Engineer: The target is a DUF3768 domain-containing protein from Pseudomonadota, possibly one domain of it: MGFDDEVDAARRRLEAALAVKDEPFDDLAALQALLPRIQAKIQSRRLTFQLGGDDDETSIEIVHVERDEALGFIFADDGEYVFESNHEEFFDDFVDEDADSFTLRLYETLRSDLPKYEVETKG

The starting binder is a nanobody, numbered sequentially along its chain: QVQLQESGGGLVQPGGSLRLSCTASESISKLRIMGWYRQISGKERELVARIRKNGSRTDYSDSVKGRFTITRDNTKNTVYLQMNSLKRGDTAVYYCNAQWFEDKEKVDIWGQGTQVTVSS

Backbone model:
Amino acid sequence: MGFDDEVDAARRRLEAALAVKDEPFDDLAALQALLPRIQAKIQSRRLTFQLGGDDDETSIEIVHVERDEALGFIFADDGEYVFESNHEEFFDDFVDEDADSFTLRLYETLRSDLPKYEVETKG
Amino acid sequence: QVQLQESGGGLVQPGGSLRLSCTASESISKLRIMGWYRQISGKERELVARIRKNGSRTDYSDSVKGRFTITRDNTKNTVYLQMNSLKRGDTAVYYCNAQWFEDKEKVDIWGQGTQVTVSS
Repeated sequence: MGFDDEVDAARRRLEAALAVKDEPFDDLAALQALLPRIQAKIQSRRLTFQLGGDDDETSIEIVHVERDEALGFIFADDGEYVFESNHEEFFDDFVDEDADSFTLRLYETLRSDLPKYEVETKG
Repeated sequence: QVQLQESGGGLVQPGGSLRLSCTASESISKLRIMGWYRQISGKERELVARIRKNGSRTDYSDSVKGRFTITRDNTKNTVYLQMNSLKRGDTAVYYCNAQWFEDKEKVDIWGQGTQVTVSS
């Protein structure tokens, strides 16, 4: 593949990426796509991740298995993924518009802070 | 810039009720979390109640569960704390707090506080 062909291909990828960024964000579809990414990245006996919600809002619930407690919830809101913690003293809330970087940050947050939660709370 | 104005504090007898209001200077639809904290004299500021955007999810400290109710009225840009069955231990300065994200960073703001005094 020649230089000009590579430039043309890169330009098409950039144009496609810009077009996708401008489109309306389907919150439910976004969460449905995110769930398997999280499950693949964070394989744990301590945690389960479940798509759920009530009448008003779909979310991914993060449940600590042994404690039988929701640690927090993930929402999709206007093109962003939002983690809302049930235990702000252990896990900070955060947001990201990119599914991969959001998943990485969730992984890092849980890896870093879950031990403190498990030590300092009652089972 | 968002500003919060509390009102509704005052002196009340034990067993009485008060309703605190917190009005935002802009639409509260962008504010993901709004809530009330209190500072009892000689102690650190503690969560009383909070309410999240769109989900009506609420959190209460154990000391106020069943007695206090937080609600949100987007048409008035206002969050309310209904405080019933007040006890002398509820005496504190009550602060409104609001939180949201800008450029992936959590931003929060506080009101000036309103005094609640429960005494006979």

What is the site like?

Analyst: It is acidic, with hydrophobic patches. The target's strands carry Glu57, Asp77, Glu84 and Asp96 alongside Phe73, Phe75, Val82, Phe94 and Val95, and loops add Asn86, Glu88 and Asp93. The binder meets the acids with Arg32 in CDR1, Arg50, Arg52, Lys53 and Arg57 in CDR2, and Lys104 in CDR3, where Phe101 also makes contact. All structures and binding effects here come from computation, not measurement.

Engineer: What does histidine in place of the binder's Arg32 do?

Analyst: It gives a better predicted binder, now the best design so far. Arginine forms salt bridges with the target's Asp77 and Glu84 and touches Val82. Histidine instead rests against Glu84 and hydrogen-bonds to Asp93. The binder's Asn54 also gains contact with target Phe75 and Glu84, so the benefit may be partly indirect.

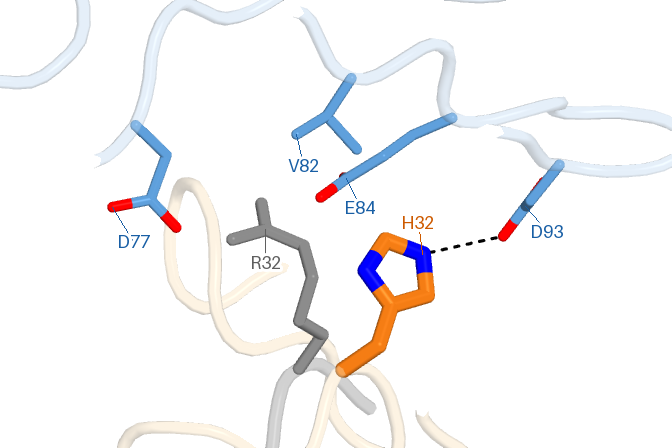
Histidine (orange) in place of Arg32 (gray), with target Asp77, Val82, Glu84 and Asp93 (blue). Dashes in these pictures mark polar contacts in a single prediction; the text goes by what most predictions agree on, which may be fewer bonds.

Engineer: And in CDR2, isoleucine in place of Arg52 with valine in place of Asn54?

Analyst: The pair is predicted to be strongly deleterious, and no reliable bound arrangement emerges. Aliphatic side chains cannot reproduce Arg52's salt bridges to target Glu88 and Asp93, or Asn54's hydrogen bond to Glu84. Either loss could matter.

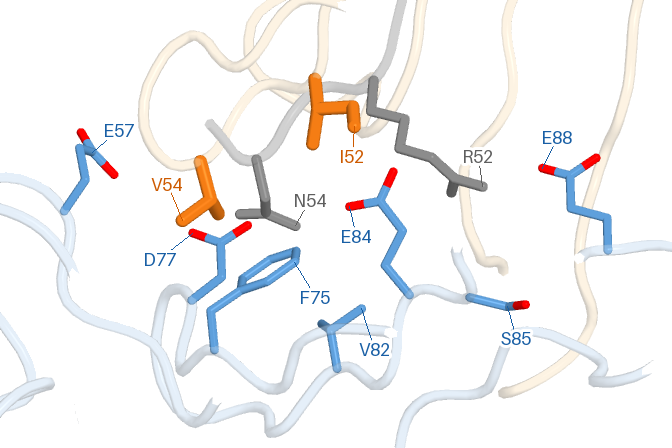
Isoleucine in place of Arg52 and valine in place of Asn54, with target Phe75, Glu84 and Glu88.

Engineer: What about just methionine in place of Asn54?

Analyst: That is predicted to be neutral, so asparagine stays. Methionine gives up the hydrogen bond to target Glu84 but lies against Phe75, Asp77 and Glu84. The added contact perhaps offsets the lost bond.

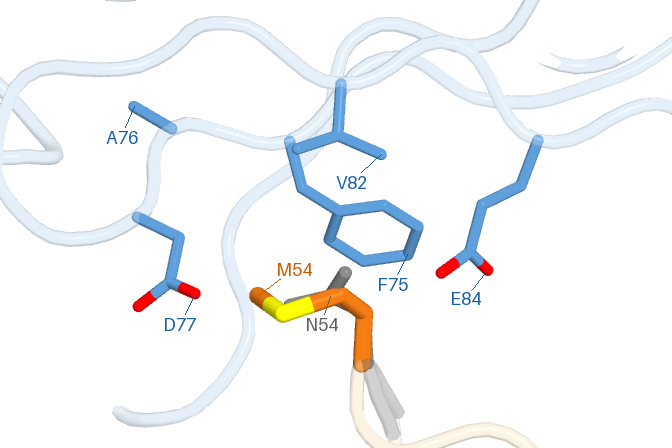
Methionine in place of Asn54, with target Phe75, Asp77 and Glu84.

Engineer: How about lysine in place of Arg52 and threonine in place of Gly55?

Analyst: This design is a better predicted binder, and both substitutions carry forward. Lysine preserves the salt bridges to target Glu88 and Asp93 and the hydrogen bond to Ser85's backbone. Where glycine only grazes the target, threonine nestles against Phe73 and Phe75 and hydrogen-bonds to Glu84 through both side chain and backbone. Nearby, binder Asn54 gains a backbone bond to Glu84, while Arg50 releases Glu88 and Arg57 leaves Phe73 and Glu84. Threonine's methyl and hydroxyl seem suited to this mixed surface, though neither substitution can be credited alone.

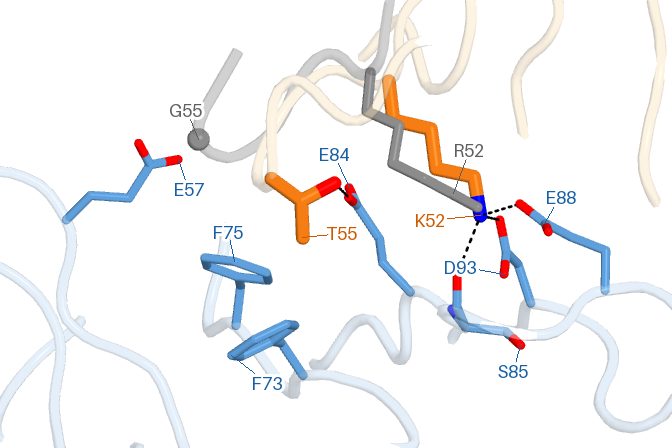
Lysine in place of Arg52 and threonine in place of Gly55, with target Phe73, Phe75, Glu84, Glu88 and Asp93.

Engineer: In CDR3, what comes of leucine in place of Phe101?

Analyst: A poorer predicted binder, so phenylalanine remains. Leucine still touches target Asp93 and Val95 but misses Phe94, and the binder's Lys104 loses its salt bridge to Asp96. The broader ring may help seat the whole loop.

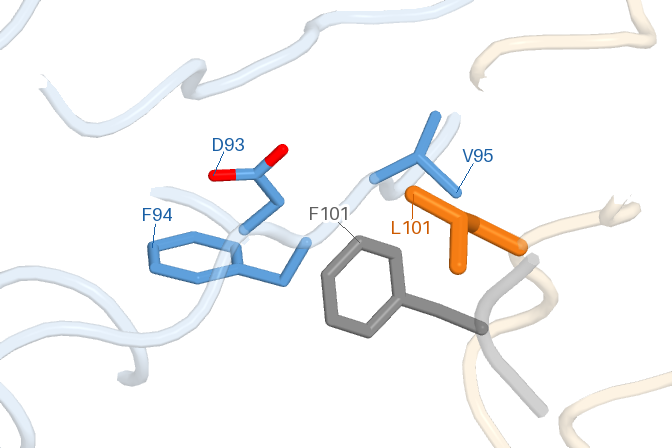
Leucine in place of Phe101, with target Asp93, Phe94 and Val95.

Engineer: And serine in place of the binder's Asn54?

Analyst: Serine is predicted to be strongly deleterious and is dropped. It keeps contact with target Phe75 but loses asparagine's side-chain and backbone bonds to Glu84. The neighbouring Thr55 also loses its backbone bond there, suggesting that this short side chain supports the loop poorly.

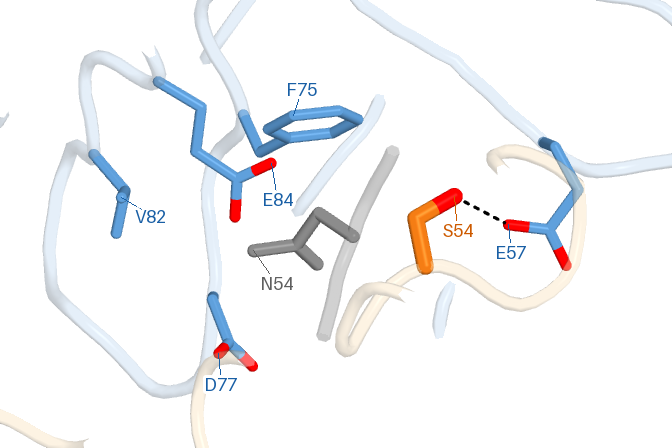
Serine in place of Asn54, with target Phe75 and Glu84.

Engineer: What if CDR1 gets arginine back in place of His32?

Analyst: The reversal is predicted to be beneficial, making this the best design so far. Arginine exchanges histidine's contacts with target Glu84 and Asp93 for salt bridges to Asp77 and Glu80 and contact with Val82. Binder Lys52 settles against Asp93, and Asn54's side chain gains a hydrogen bond to Asp77 while losing the one to Glu84. CDR2 has changed since arginine was removed, so the preference at 32 apparently depends on its surroundings.

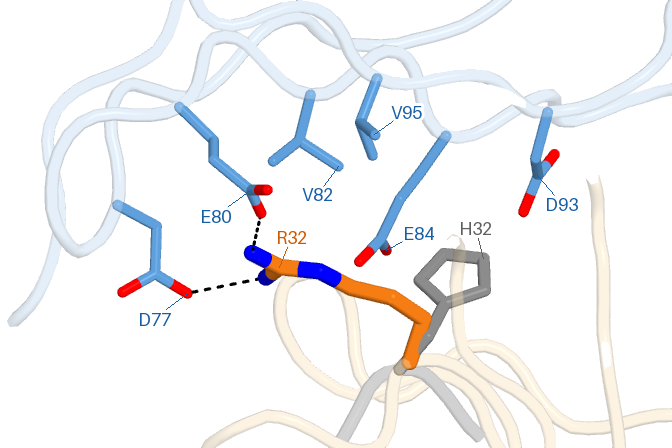
Arginine in place of His32, with target Asp77, Glu80, Val82, Glu84 and Asp93.

Engineer: How does the binder fare with lysine in place of Asn54 and tyrosine in place of Thr55?

Analyst: It is a much poorer predicted binder, and neither is kept. The binder shifts on the target: lysine pairs with Asp27 and Asp77, while tyrosine lies against Asp56, Glu57 and Phe75. Both positions lose Glu84, and the new salt bridges apparently cannot compensate.

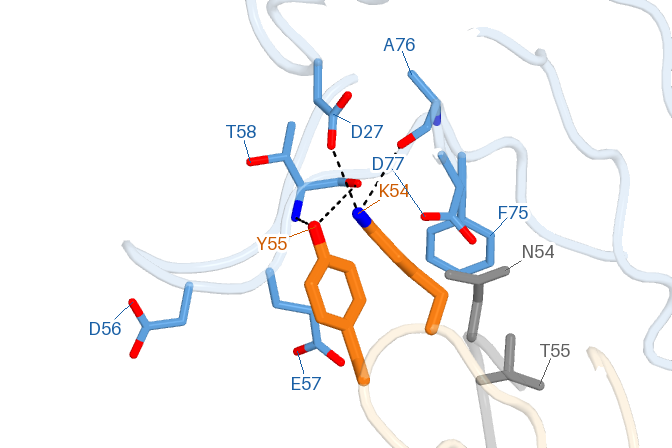
Lysine in place of Asn54 and tyrosine in place of Thr55, with target Asp27, Glu57, Phe75 and Asp77.

Engineer: What about valine in place of Asn54, on its own?

Analyst: Valine is predicted to be deleterious, so asparagine stays. It retains the backbone bond to target Glu84 and touches Phe75 and Asp77, but cannot make asparagine's hydrogen bonds to Glu57 and Asp77. In this version of the loop, a side-chain donor seems useful.

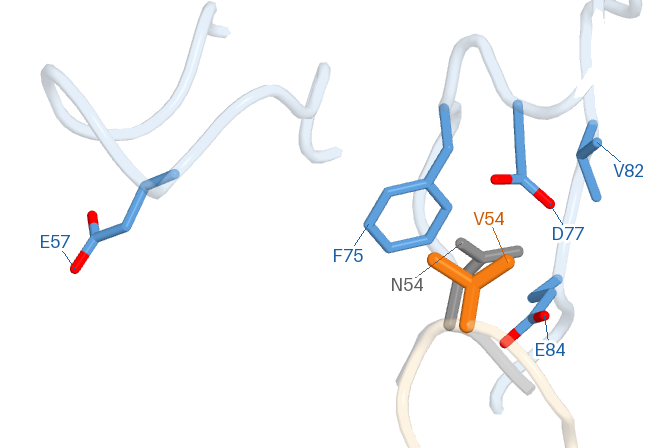
Valine in place of Asn54, with target Glu57, Phe75, Asp77 and Glu84.

Engineer: And phenylalanine in place of Thr55, together with tyrosine in place of Phe101?

Analyst: Together they make a much poorer predicted binder and are set aside. The ring at 55 meets target Glu57, Phe73 and Phe75, but threonine's bonds to Glu84 disappear, as does binder Asn54's. Tyrosine keeps Phe94 and Val95 and hydrogen-bonds to Asp93's backbone. The disruption around Glu84 looks the likelier cause, though the pair leaves that unproven.

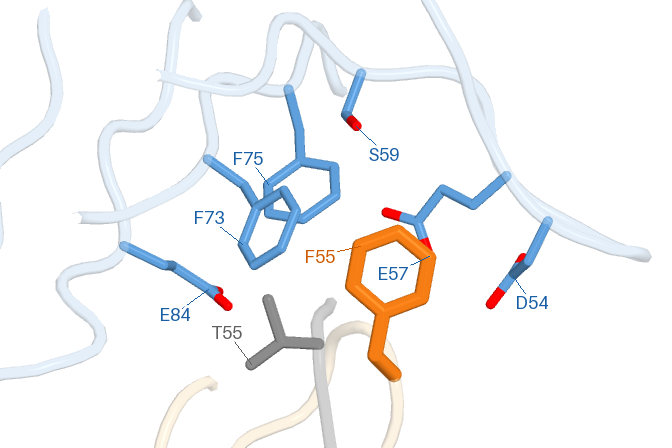
Phenylalanine in place of Thr55, with target Glu57, Phe73, Phe75 and Glu84.

Engineer: What happens with proline in place of the binder's Asn54?

Analyst: It is predicted to be deleterious and is not retained. Proline has neither a backbone NH nor a polar side chain, which plausibly explains why the bonds to target Glu57, Asp77 and Glu84 vanish, leaving only contact with Phe75. Binder Lys53 also loses its salt bridge to Asp77.

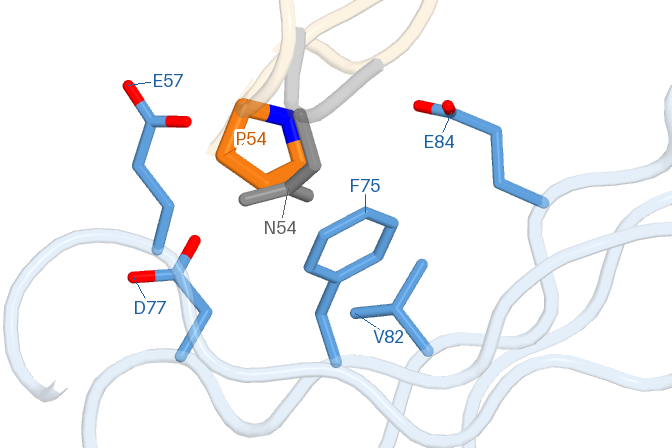
Proline in place of Asn54, with target Glu57, Phe75, Asp77 and Glu84.

Engineer: Further along CDR2, what about histidine in place of Arg57?

Analyst: That design is a far poorer predicted binder, so arginine stays. Histidine still touches target Asn86 and bonds to its backbone, but the contact and salt bridge with Glu88 are gone. Shorter and mostly uncharged, it probably cannot serve that acid as arginine does.

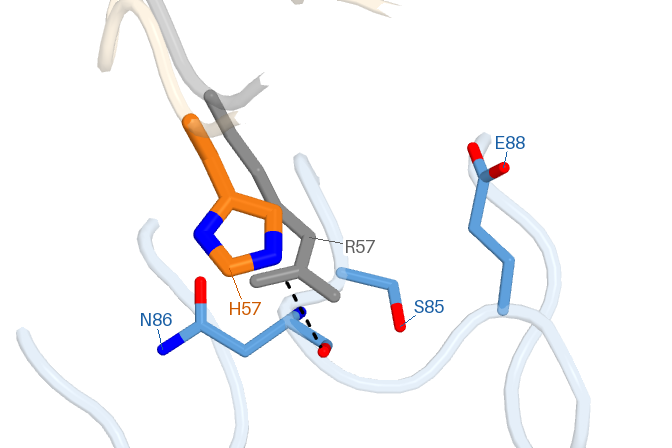
Histidine in place of Arg57, with target Asn86 and Glu88.

Engineer: And asparagine in place of Arg32 with histidine in place of Asn54?

Analyst: The combination is predicted to be beneficial and becomes the best design so far. Asn32 surrenders the salt bridges to target Asp77 and Glu80 and only brushes the surface. His54 preserves the hydrogen bonds to Glu57 and Asp77 and the backbone bond to Glu84, while its ring extends close contact to Glu57, Asp77 and Val82. A broader side chain that still hydrogen-bonds may suit this spot, but the two contributions cannot be separated.

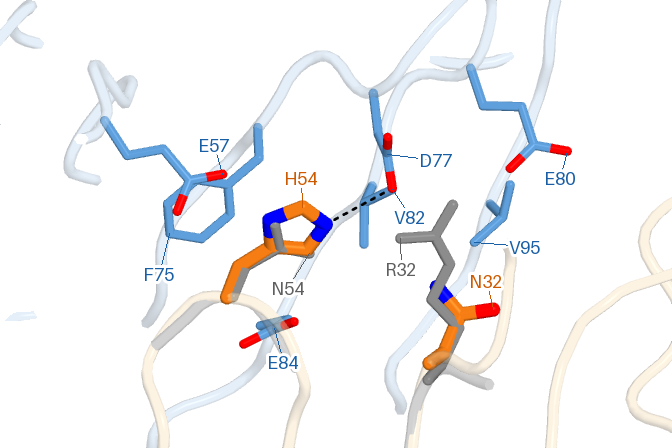
Asparagine in place of Arg32 and histidine in place of Asn54, with target Glu57, Asp77, Glu80, Val82 and Glu84.

Engineer: What does methionine in place of His54 do?

Analyst: It is predicted to be strongly deleterious, leaving no dependable model of the complex, so histidine stays. Methionine cannot donate histidine's hydrogen bonds to target Glu57 and Asp77. Its earlier neutral result came with different binder residues at 32, 52 and 55, so the demands on 54 seem to have changed with them.

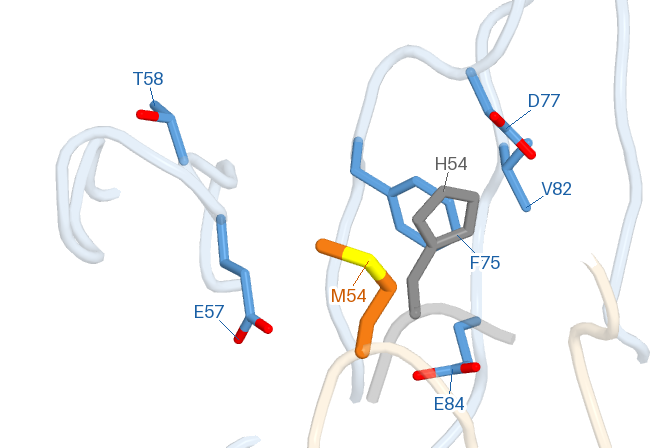
Methionine in place of His54, with target Glu57, Phe75, Asp77 and Glu84.

Engineer: Suppose methionine in place of His54 comes with arginine in place of Ser29, in CDR1?

Analyst: This too is a much poorer predicted binder, with no trustworthy placement, and is discarded. Ser29 has no lasting target contact to lose. Methionine alone has the same effect, so it probably accounts for the result, and arginine offers no rescue.

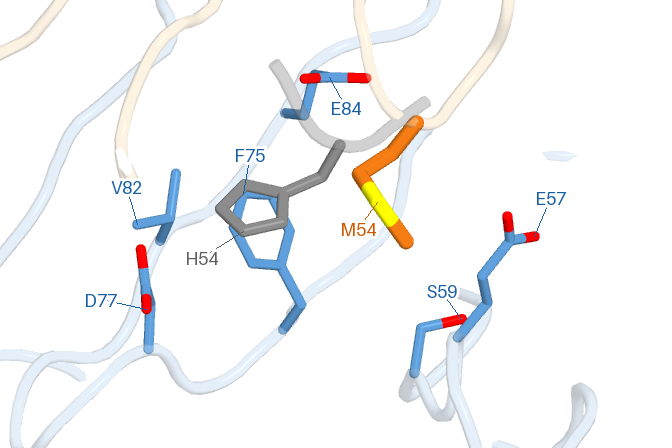
Methionine in place of His54, with target Glu57, Phe75, Asp77 and Val82.

Engineer: How about leucine in place of the binder's Thr55?

Analyst: Leucine is predicted to be strongly deleterious, so threonine remains. It touches target Phe75 and makes a backbone bond to Glu57, but loses Phe73 and the bonds to Glu84. Binder Arg57 also leaves Asn86. As with the aromatic replacements, extra bulk without threonine's well-placed hydroxyl seems a poor fit.

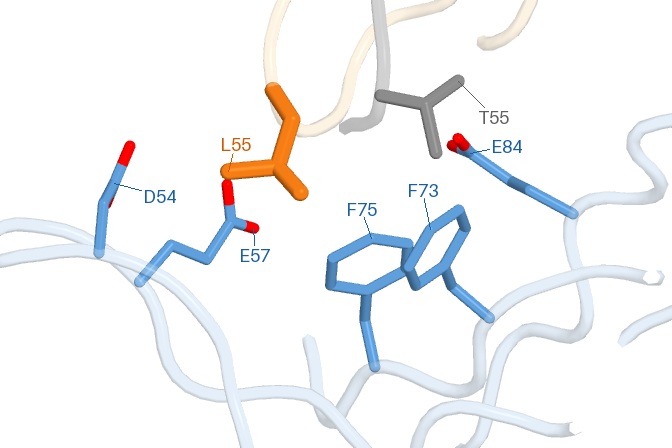
Leucine in place of Thr55, with target Glu57, Phe73, Phe75 and Glu84.

Engineer: And glycine in place of Arg57 with tyrosine in place of Phe101?

Analyst: The result is a poorer predicted binder, and neither carries forward. Glycine abandons target Asn86 and Glu88, while tyrosine holds Phe94 and Val95 but loses Asp93. The binder's Asp59 comes close to the like-charged Glu88, but Arg50 forms a salt bridge with that acid, perhaps explaining why the predicted cost is smaller than with histidine at 57.

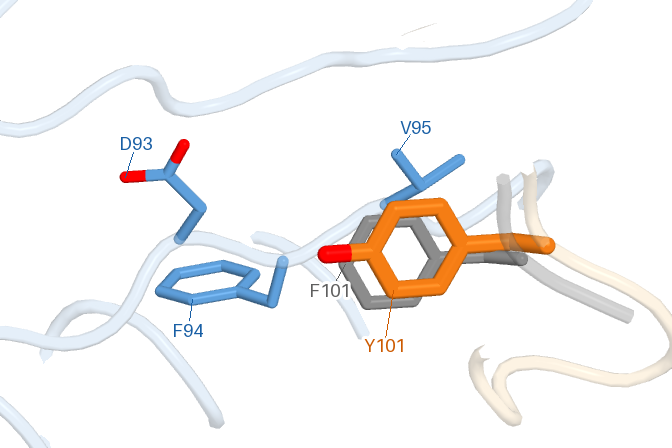
Tyrosine in place of Phe101, with target Asp93, Phe94 and Val95.

Engineer: What about arginine in place of the binder's Ser29 by itself?

Analyst: It is predicted to be neutral, and serine stays. Neither side chain engages the target consistently, so the extra positive charge apparently finds no partner.

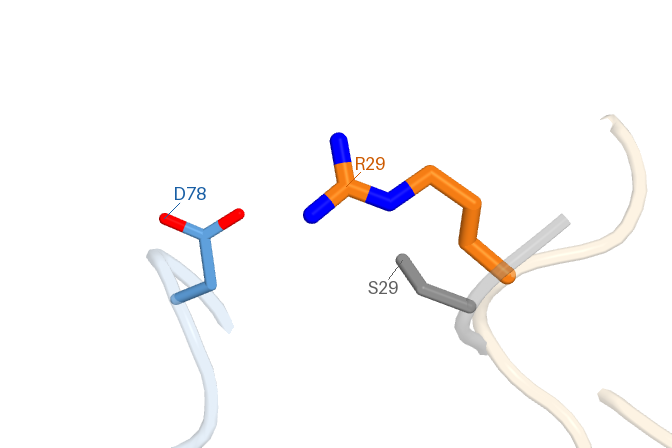
Arginine in place of Ser29, with target Asp78.

Engineer: Which design is best overall?

Analyst: The one with Asn32, Lys52, His54 and Thr55, a far better predicted binder than the start, with a confidently modelled interface: QVQLQESGGGLVQPGGSLRLSCTASESISKLNIMGWYRQISGKERELVARIKKHTSRTDYSDSVKGRFTITRDNTKNTVYLQMNSLKRGDTAVYYCNAQWFEDKEKVDIWGQGTQVTVSS

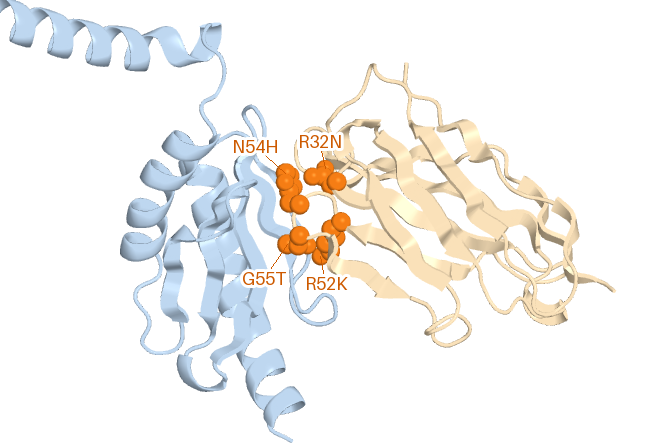
The final complex, with the target pale blue, the binder pale orange and side chains that differ from the start as orange spheres.

Engineer: So what does this target want from a binder?

Analyst: The predictions favor an interface carried by CDR2, with positive residues where they reach the target's acids: lysine at 52 for Glu88 and Asp93, lysine at 53 for Asp77, and arginine at 57 for Glu88 and Asn86. Position 54 favors a hydrogen-bonding side chain such as histidine, reaching target Glu57 and Asp77. Position 55 favors the small, polar threonine, bonded to Glu84 beside Phe73 and Phe75. In CDR3, phenylalanine at 101 covers target Phe94 and Val95, and lysine at 104 pairs with Asp96. Position 32 depends on context and need not be charged.

The predictions argue against serine, proline or aliphatic side chains at 54 once threonine is beside it, bulky residues at 55, leucine at 101, and removing arginine from 57. Even on this acidic surface, added positive charge brings no predicted gain at 29, where it has no steady partner.